Biochemist: The target is SPRY domain-containing protein 7, and the binder is a 119-residue nanobody.

Target sequence: MGEKYGDRNDVVIVKSGKRICGTGSALSNAPIAQDKAYFEIKLQSTGVWGVGLATKLCDMSTVPLGNNKDSWVIRHDGVLYHNNEEKGKLPEVPQEGDILGLTYDHVELNFFLNGKPLNNPLMGIKGTVFPVFYGQ

Starting nanobody: QVQLVESGGGLVQAGGSLRLSCTASGRTSDIIIMAWFRQAPGKEREFLATVIFINDRTYYMDSVKGRFTISRDKGKNTVYLQMDSLKPEDTAVYYCTAKQGFLGSKLYWGQGTQVTVSS

Co-folded model of the target and the binder:
């Protein structure tokens, strides 16, 4: 489930600190409608997971996400996916205990590990999108 | 498209304090974070601290947490690094960085400011 911090000045801020536990997938109940959004996930597991953005049309019953045209995710191995295609790889692989931060400004989905900018964005995201995550 | 100017470096004795400043100018409206890195002689550049502009969320590397504080003056596009309880191993060139999201994926870097901590 996604949560928001304030949205003043056309900025959408998604609440930080969400833990990834258990199995399944979840789509946030609030779209990213403002100019810029930030959200973060604290990684509690060394298992299989992914986090990113998806449209309402995304098939949430089939993981791993990033497997279809309606999802854009980073997966546990640091690889970026959309439409079942590898779109890039972070220079550092996220680890248990890390905080993975994401910003979206309707041009770039950017990634941060414990605040460190990784400078390897996902591009080409289209439509009304929602924060999404999955775990196994 | 963004210029960064650091100031506040210098020589200080171990246990002392310094406050670094970094002011951004140019096309600053799309900056999403500003951060501090440092590079000691013969070592690779290391990340220290960041502030996320969207919600003022801050992060610190463990080696400086509790001693260094990053803060921001929204009205001046300026971030600060307050450095307390300085140690000789903090001697390095300190760099300010900014990530601009809208127009590209580059980190912008300042010229750096030298901090020297003597024992």
């Amino acid at each position: 489930m996604g949560e928001k911090y304030g949205d003043r000045n056309d900025v959408v801020i998604v609440k930080s600190g969400k833990r990834i536990c258990g199995t399944g997938s979840a789509l946030s109940n609030a779209p990213i409608a403002q100019d810029k959004a930030y959200f973060e996930i604290k990684l509690q597991s060394t298992g299989v997971w992914g986090v990113g953005l998806a449209t309402k049309l995304c098939d949430m019953s089939t993981v791993p996400l990033g497997n279809n045209k309606d999802s854009w995710v980073i997966r546990h191995d640091g690889v970026l996916y959309h439409n079942n295609e590898e779109k890039g790889k972070l220079p550092e692989v996220p680890q248990e205990g890390d905080i993975l931060g994401l910003t979206y400004d309707h041009v770039e989905l950017n990634f941060f590990l414990n605040g460190k900018p990784l400078n390897n964005p996902l591009m080409g995201i289209k439509g009304t999108v929602f924060p999404v995550f999955y775990g196994q | 498209q963004v210029q960064l100017v650091e100031s506040g470096g210098g020589l200080v004795q171990a246990g002392g304090s310094l406050r670094l400043s970094c002011t951004a100018s140019g096309r600053t409206s799309d900056i999403i974070i500003m951060a501090w890195f440092r590079q000691a002689p013969g070592k690779e550049r290391e990340f220290l601290a960041t502030v996320i502009f969207i919600n003022d969320r801050t992060y610190y590397m463990d080696s400086v947490k509790g001693r260094f504080t990053i803060s921001r003056d929204k009205g001046k596009n300026t971030v600060y690094l307050q450095m307390d309880s300085l140690k000789p191993e903090d001697t390095a060139v300190y760099y300010c960085t900014a990530k601009q999201g809208f127009l590209g994926s580059k980190l912008y870097w300042g010229q750096g400011t030298q901090v020297t901590v003597s024992s």

Where do they meet?

Structural biologist: On a patch of target strands carrying Tyr38, Glu40, Asn110 and Phe112, bordered by loops that include Lys36, Glu108 and Pro117. Numbering runs sequentially along each chain, not by an antibody scheme. Every structure and binding effect here is computed rather than measured.

Biochemist: What's the binding verdict on Ile33→Met in the nanobody's CDR1?

Structural biologist: Indifferent: no real change is predicted. Methionine, also hydrophobic but more flexible, rests on target Phe112 and Pro117 as isoleucine does. Binder Ile32 gains contact with target Lys36, and binder Ile52 with target Phe112, to no clear benefit. The start remains the incumbent, the best design so far, on which the next variant is built.

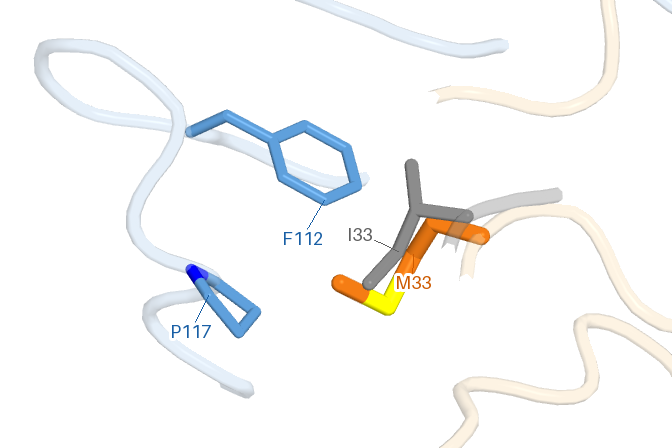
Ile33→Met, with the old side chain in gray, the new one in orange, and target Phe112 and Pro117 in blue. Only one of the repeated predictions is pictured each time, with dashes for its possible hydrogen bonds; the text goes by what most predictions agree on, which may be fewer bonds.

Biochemist: Does the CDR3 variant with Gly101→Tyr and Ser105→Tyr bind less well than the incumbent?

Structural biologist: Yes, far less well by prediction, with no reliable placement. In the incumbent, Gly101 grazes target Asp105, Glu108 and Asn110, while Ser105 makes backbone hydrogen bonds to target Glu108 and Asn119. Aromatic rings may not fit so close to the surface, though neither substitution can be singled out.

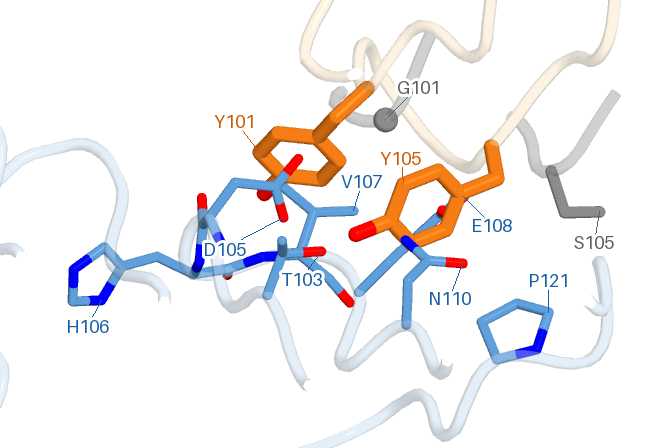
Gly101→Tyr and Ser105→Tyr, overlaid on the incumbent's pose, near target Asp105, Glu108, Asn110 and Pro121.

Biochemist: How do Ile54→Trp and Ser105→Gly alter recognition of the target?

Structural biologist: Predicted recognition worsens sharply, leaving no trustworthy complex. The incumbent's Ile54, in CDR2, nestles among target Val11, Lys36, Ala37, Tyr38 and Thr103. Tryptophan may be too large for that niche, and glycine may loosen CDR3, but their effects are entangled.

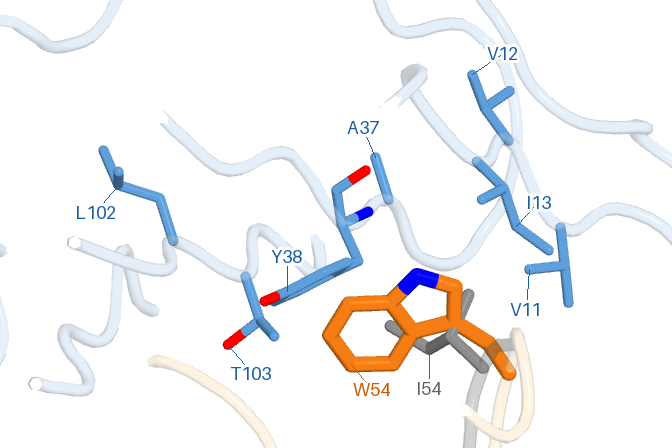
Ile54→Trp, superposed on the incumbent's pose, among target Val11, Ala37, Tyr38 and Thr103.

Biochemist: Do Thr50→Ile and Leu107→Phe disrupt association?

Structural biologist: Yes, modelled association is severely disrupted, and the binder's position becomes uncertain. Its Thr50, in CDR2, originally lies against target Gly115, and its Leu107, in CDR3, against target Pro117. Both replacements add bulk facing the same loop, so either might crowd it.

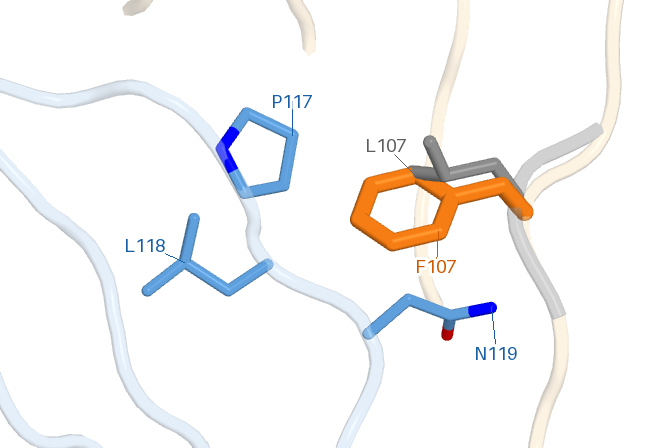
Leu107→Phe, placed in the incumbent's pose, beside target Pro117, Leu118 and Asn119.

Biochemist: What's the verdict on Arg57→Phe in CDR2?

Structural biologist: Unfavorable: much weaker predicted binding, without a dependable pose. Binder Arg57 forms a salt bridge with target Glu40, which an uncharged ring cannot replace. As this is the only substitution, I infer that the charge pairing matters, although the ring's shape may also fit poorly.

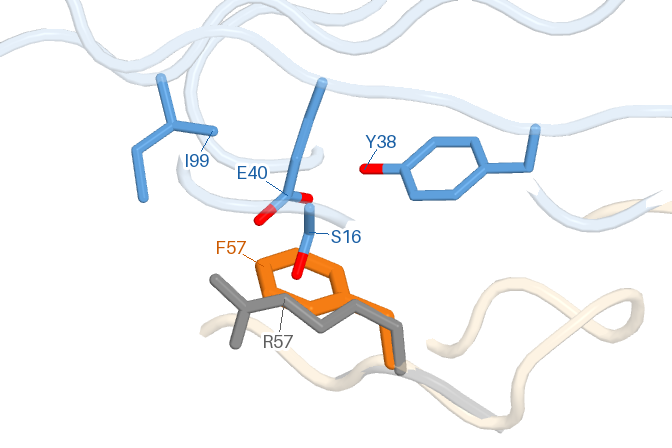
Arg57→Phe, overlaid on the incumbent's pose, near target Tyr38, Glu40 and Ile99.

Biochemist: Does the Gly104→Asn variant bind less well than the incumbent?

Structural biologist: No, it is expected to bind about as well. Either residue at this CDR3 position only brushes target Glu108. Binder Phe37 gains contact with target Lys116, and binder Lys99 a hydrogen bond to target Asn110, but the incumbent stays.

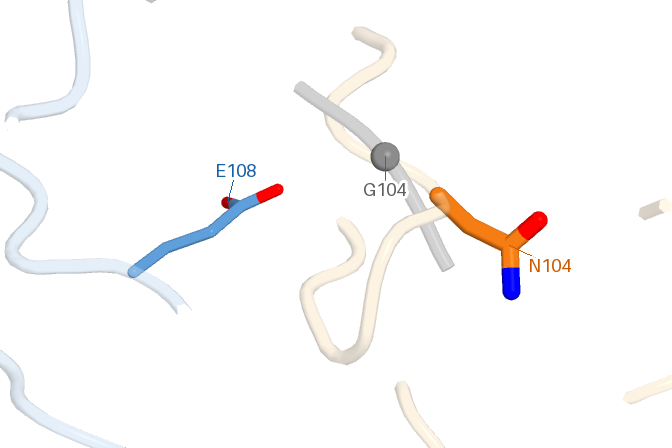
Gly104→Asn beside target Glu108.

Biochemist: How does pairing Ser105→Gly with Leu107→Val affect recognition?

Structural biologist: It becomes far worse in the prediction, and no convincing arrangement emerges. Valine may be too short to cover target Pro117 as leucine does. Glycine may relax the backbone that bonds to target Glu108 and Asn119, and offers less to target Pro121. Either or both could be responsible.

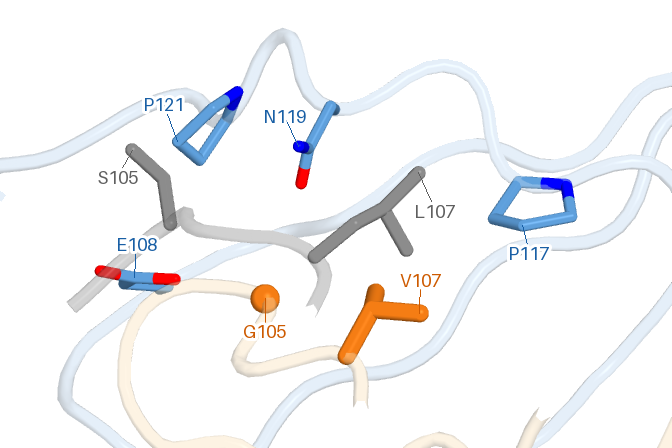
Ser105→Gly and Leu107→Val with target Glu108, Pro117, Asn119 and Pro121.

Biochemist: Does Ile33→Met together with Phe102→Gly disrupt association?

Structural biologist: No, predicted association is promoted, and this variant becomes the incumbent. Its Met33 still meets target Phe112 and Pro117, and Gly102 in CDR3 keeps the backbone hydrogen bond to target Asp105, which needs no ring. Binder Ile52 picks up target Phe112, while binder Ser29 loses its backbone bond to target Lys36. Since Ile33→Met alone changes little, the gain probably comes from the glycine or from the combination.

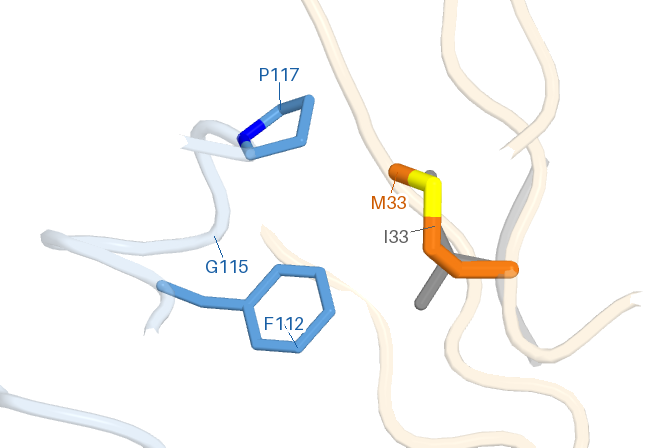
Ile33→Met beside target Phe112, Gly115 and Pro117.

Biochemist: What's the binding verdict on Leu103→Gly, next along CDR3?

Structural biologist: Favorable: stronger computed binding. Leucine only skims target Val107, whereas glycine makes a backbone hydrogen bond to target Glu108. Its conformational freedom probably lets the main chain settle closer. Binder Ser29 regains its bond to target Lys36, and binder Ile32 gains packing on target Asn110. The new incumbent carries Met33, Gly102 and Gly103.

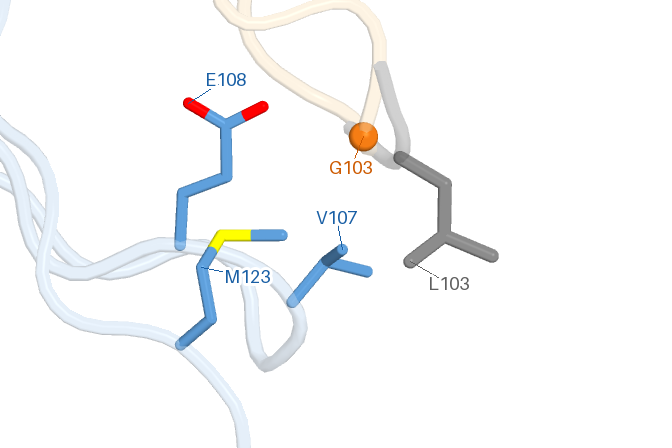
Leu103→Gly with target Val107, Glu108 and Met123.

Biochemist: Does the Leu107→Met variant bind less well than this incumbent?

Structural biologist: No, just about as well in the model, so leucine stays. Both side chains lie against target Pro117 and Asn119, suggesting that a flexible hydrophobic residue of similar size can do the same job.

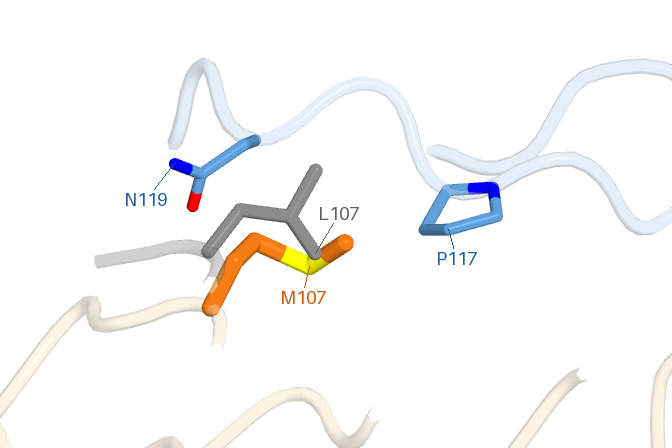
Leu107→Met beside target Pro117 and Asn119.

Biochemist: How do Ile32→Phe and Ile54→Met change recognition?

Structural biologist: Recognition is predicted to worsen. In CDR1, Phe32 keeps target Asn110 and Phe112 and adds Thr103, but binder Met54 loses target Val11 and Ala37. Binder Asp30 gains a salt bridge to target Lys36, while binder Arg57 leaves target Tyr38 and binder Ser105 loses its backbone bond to target Glu108. Branched isoleucine may fill the niche at 54 better, though the phenylalanine could also be shifting the fit.

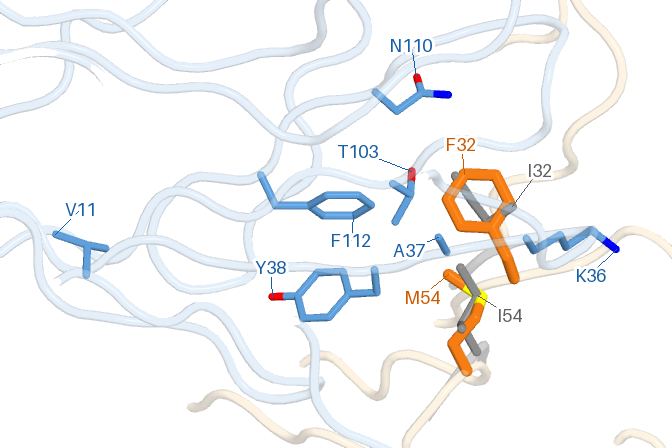
Ile32→Phe and Ile54→Met with target Val11, Ala37, Tyr38, Thr103, Asn110 and Phe112.

Biochemist: Do Gly104→Lys and Ser105→Asp disrupt association?

Structural biologist: No, modelled association is essentially unaffected, and neither is kept. Both positions retain their backbone hydrogen bonds to target Glu108. The new aspartate touches target Pro121 but brings a like charge near that glutamate. The packing or the neighboring lysine might offset the repulsion.

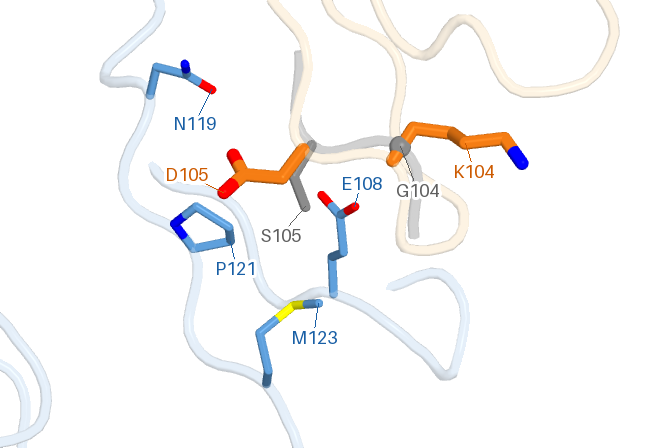
Gly104→Lys and Ser105→Asp near target Glu108, Asn119, Pro121 and Met123.

Biochemist: What's the verdict on Ser29→Tyr with Asn55→Lys?

Structural biologist: Indifferent: predicted binding hardly moves, and the incumbent stands. In CDR1, tyrosine preserves the bond to target Lys36, plausibly because it runs through the backbone. In CDR2, lysine trades asparagine's contact with target Ile13 for one with target Asp10.

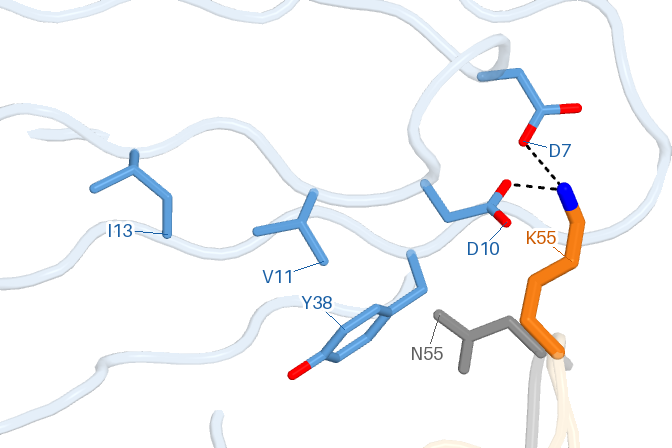
Asn55→Lys near target Asp7, Asp10, Val11 and Ile13.

Biochemist: Does a variant with Asn55→Trp and Gly103→Asn bind less well than the incumbent?

Structural biologist: Yes, less well, according to the prediction. Tryptophan gives up target Ile13 and scarcely reaches target Arg8. Binder Asn103 keeps the backbone bond to target Glu108, and binder Gly102 gains one, but binder Ser105 loses its hydrogen bonds there and leans on target Asn119. The cost could lie in the lost packing or the rearranged loop.

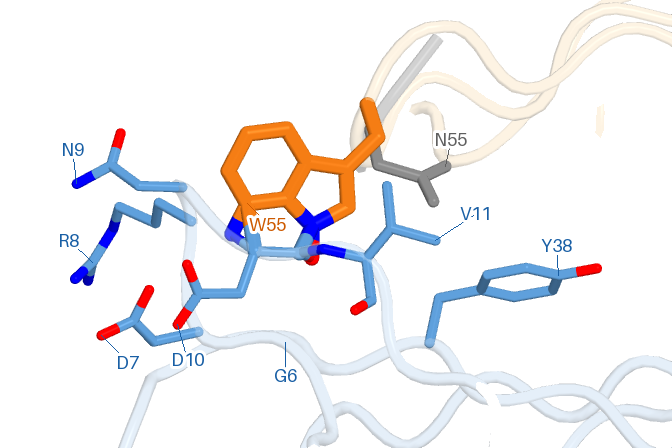
Asn55→Trp near target Arg8, Asp10, Val11 and Tyr38.

Biochemist: How do Phe53→Trp and Ser105→Gly alter recognition?

Structural biologist: Computed recognition is about unchanged, so neither carries forward. Neither ring at CDR2 position 53 touches the target steadily. Glycine gives up serine's hydrogen bonds to target Glu108. Meanwhile, binder Lys99 swaps its bond to target Asn119 for the backbone of Leu118 and rests on Asn110, and binder Ile32 meets target Lys36. Serine therefore seems dispensable here. The earlier losses involving Ser105→Gly may reflect its partner substitutions or the earlier CDR3.

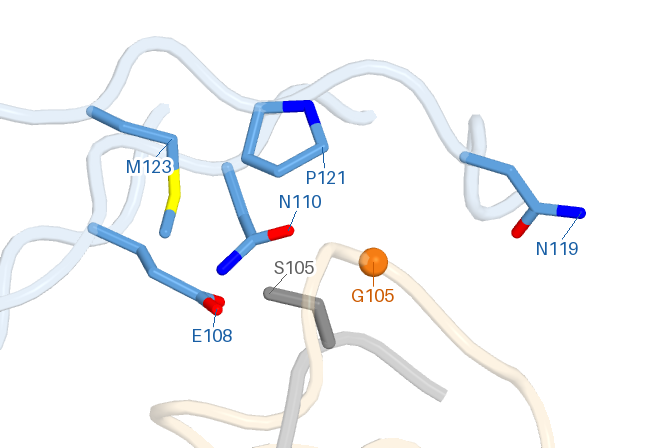
Ser105→Gly with target Glu108, Asn110, Asn119 and Pro121.

Biochemist: Do Arg57→Asn and Tyr59→Leu, both in CDR2, disrupt association?

Structural biologist: Yes, severe disruption is predicted, with no credible placement. In the incumbent, Arg57 pairs with target Glu40 and lies on Tyr38. Binder Tyr59 hydrogen-bonds to those same residues and covers target Ile99, Asn114 and Gly115. Asparagine lacks the charge and reach, and leucine the ring and hydroxyl, so this network probably comes apart. The tyrosine's own share isn't isolated.

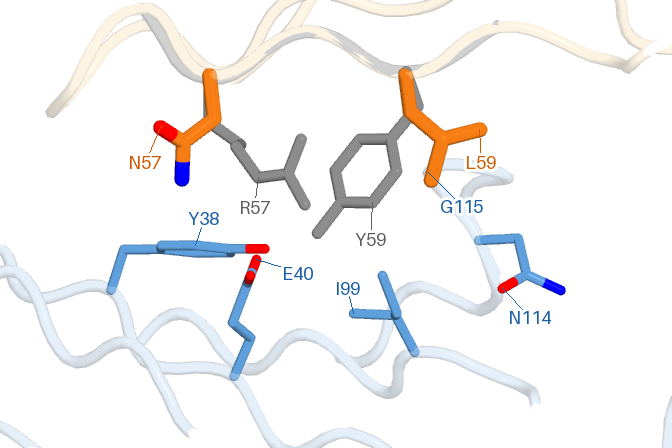
Arg57→Asn and Tyr59→Leu, overlaid on the incumbent's pose, with target Tyr38, Glu40, Ile99, Asn114 and Gly115.

Biochemist: What's the binding verdict on Ile32→Thr?

Structural biologist: Unfavorable: far weaker expected binding, and no reliable pose. Isoleucine sits against target Asn110 and Phe112. Threonine is similarly branched but smaller and polar, so I infer that this spot needs hydrophobic cover.

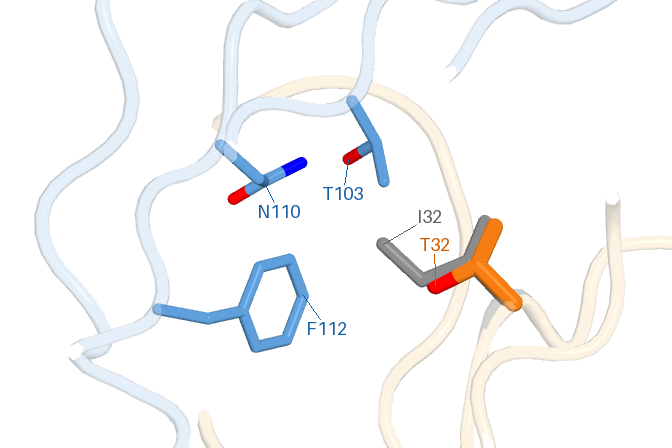
Ile32→Thr, superposed on the incumbent's pose, near target Thr103, Asn110 and Phe112.

Biochemist: Which design comes out best overall?

Structural biologist: The one carrying Ile33→Met, Phe102→Gly and Leu103→Gly. It is predicted to bind far better than the start, with a confidently modelled interface.

Final nanobody: QVQLVESGGGLVQAGGSLRLSCTASGRTSDIIMMAWFRQAPGKEREFLATVIFINDRTYYMDSVKGRFTISRDKGKNTVYLQMDSLKPEDTAVYYCTAKQGGGGSKLYWGQGTQVTVSS

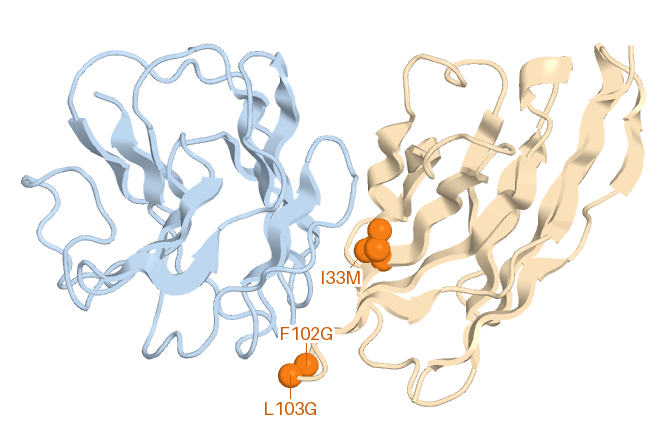
The final complex, with the target pale blue, the binder pale orange, and the substitutions Ile33→Met, Phe102→Gly and Leu103→Gly as orange spheres.

Biochemist: So what does this target want from a binder?

Structural biologist: The predictions favor binder Arg57 and Tyr59 as polar partners for target Tyr38 and Glu40, alongside medium-sized hydrophobic side chains. That means isoleucine at binder position 32 and methionine or isoleucine at 33 over target Phe112, isoleucine at 54 in the niche by target Val11, and leucine or methionine at 107 against target Pro117. In CDR3, they favor glycines at 102 and 103, with the loop making backbone hydrogen bonds to target Asp105 and Glu108. Binder positions 29, 53 and 104 appear more permissive.

The clearest things to avoid are phenylalanine at binder position 57 and threonine at 32. On the weaker evidence of paired substitutions, the predictions also discourage tyrosines at 101 and 105, added bulk at 50, tryptophan at 55, phenylalanine or valine at 107, and replacing the binder's Ile54, Tyr59 or Gly103.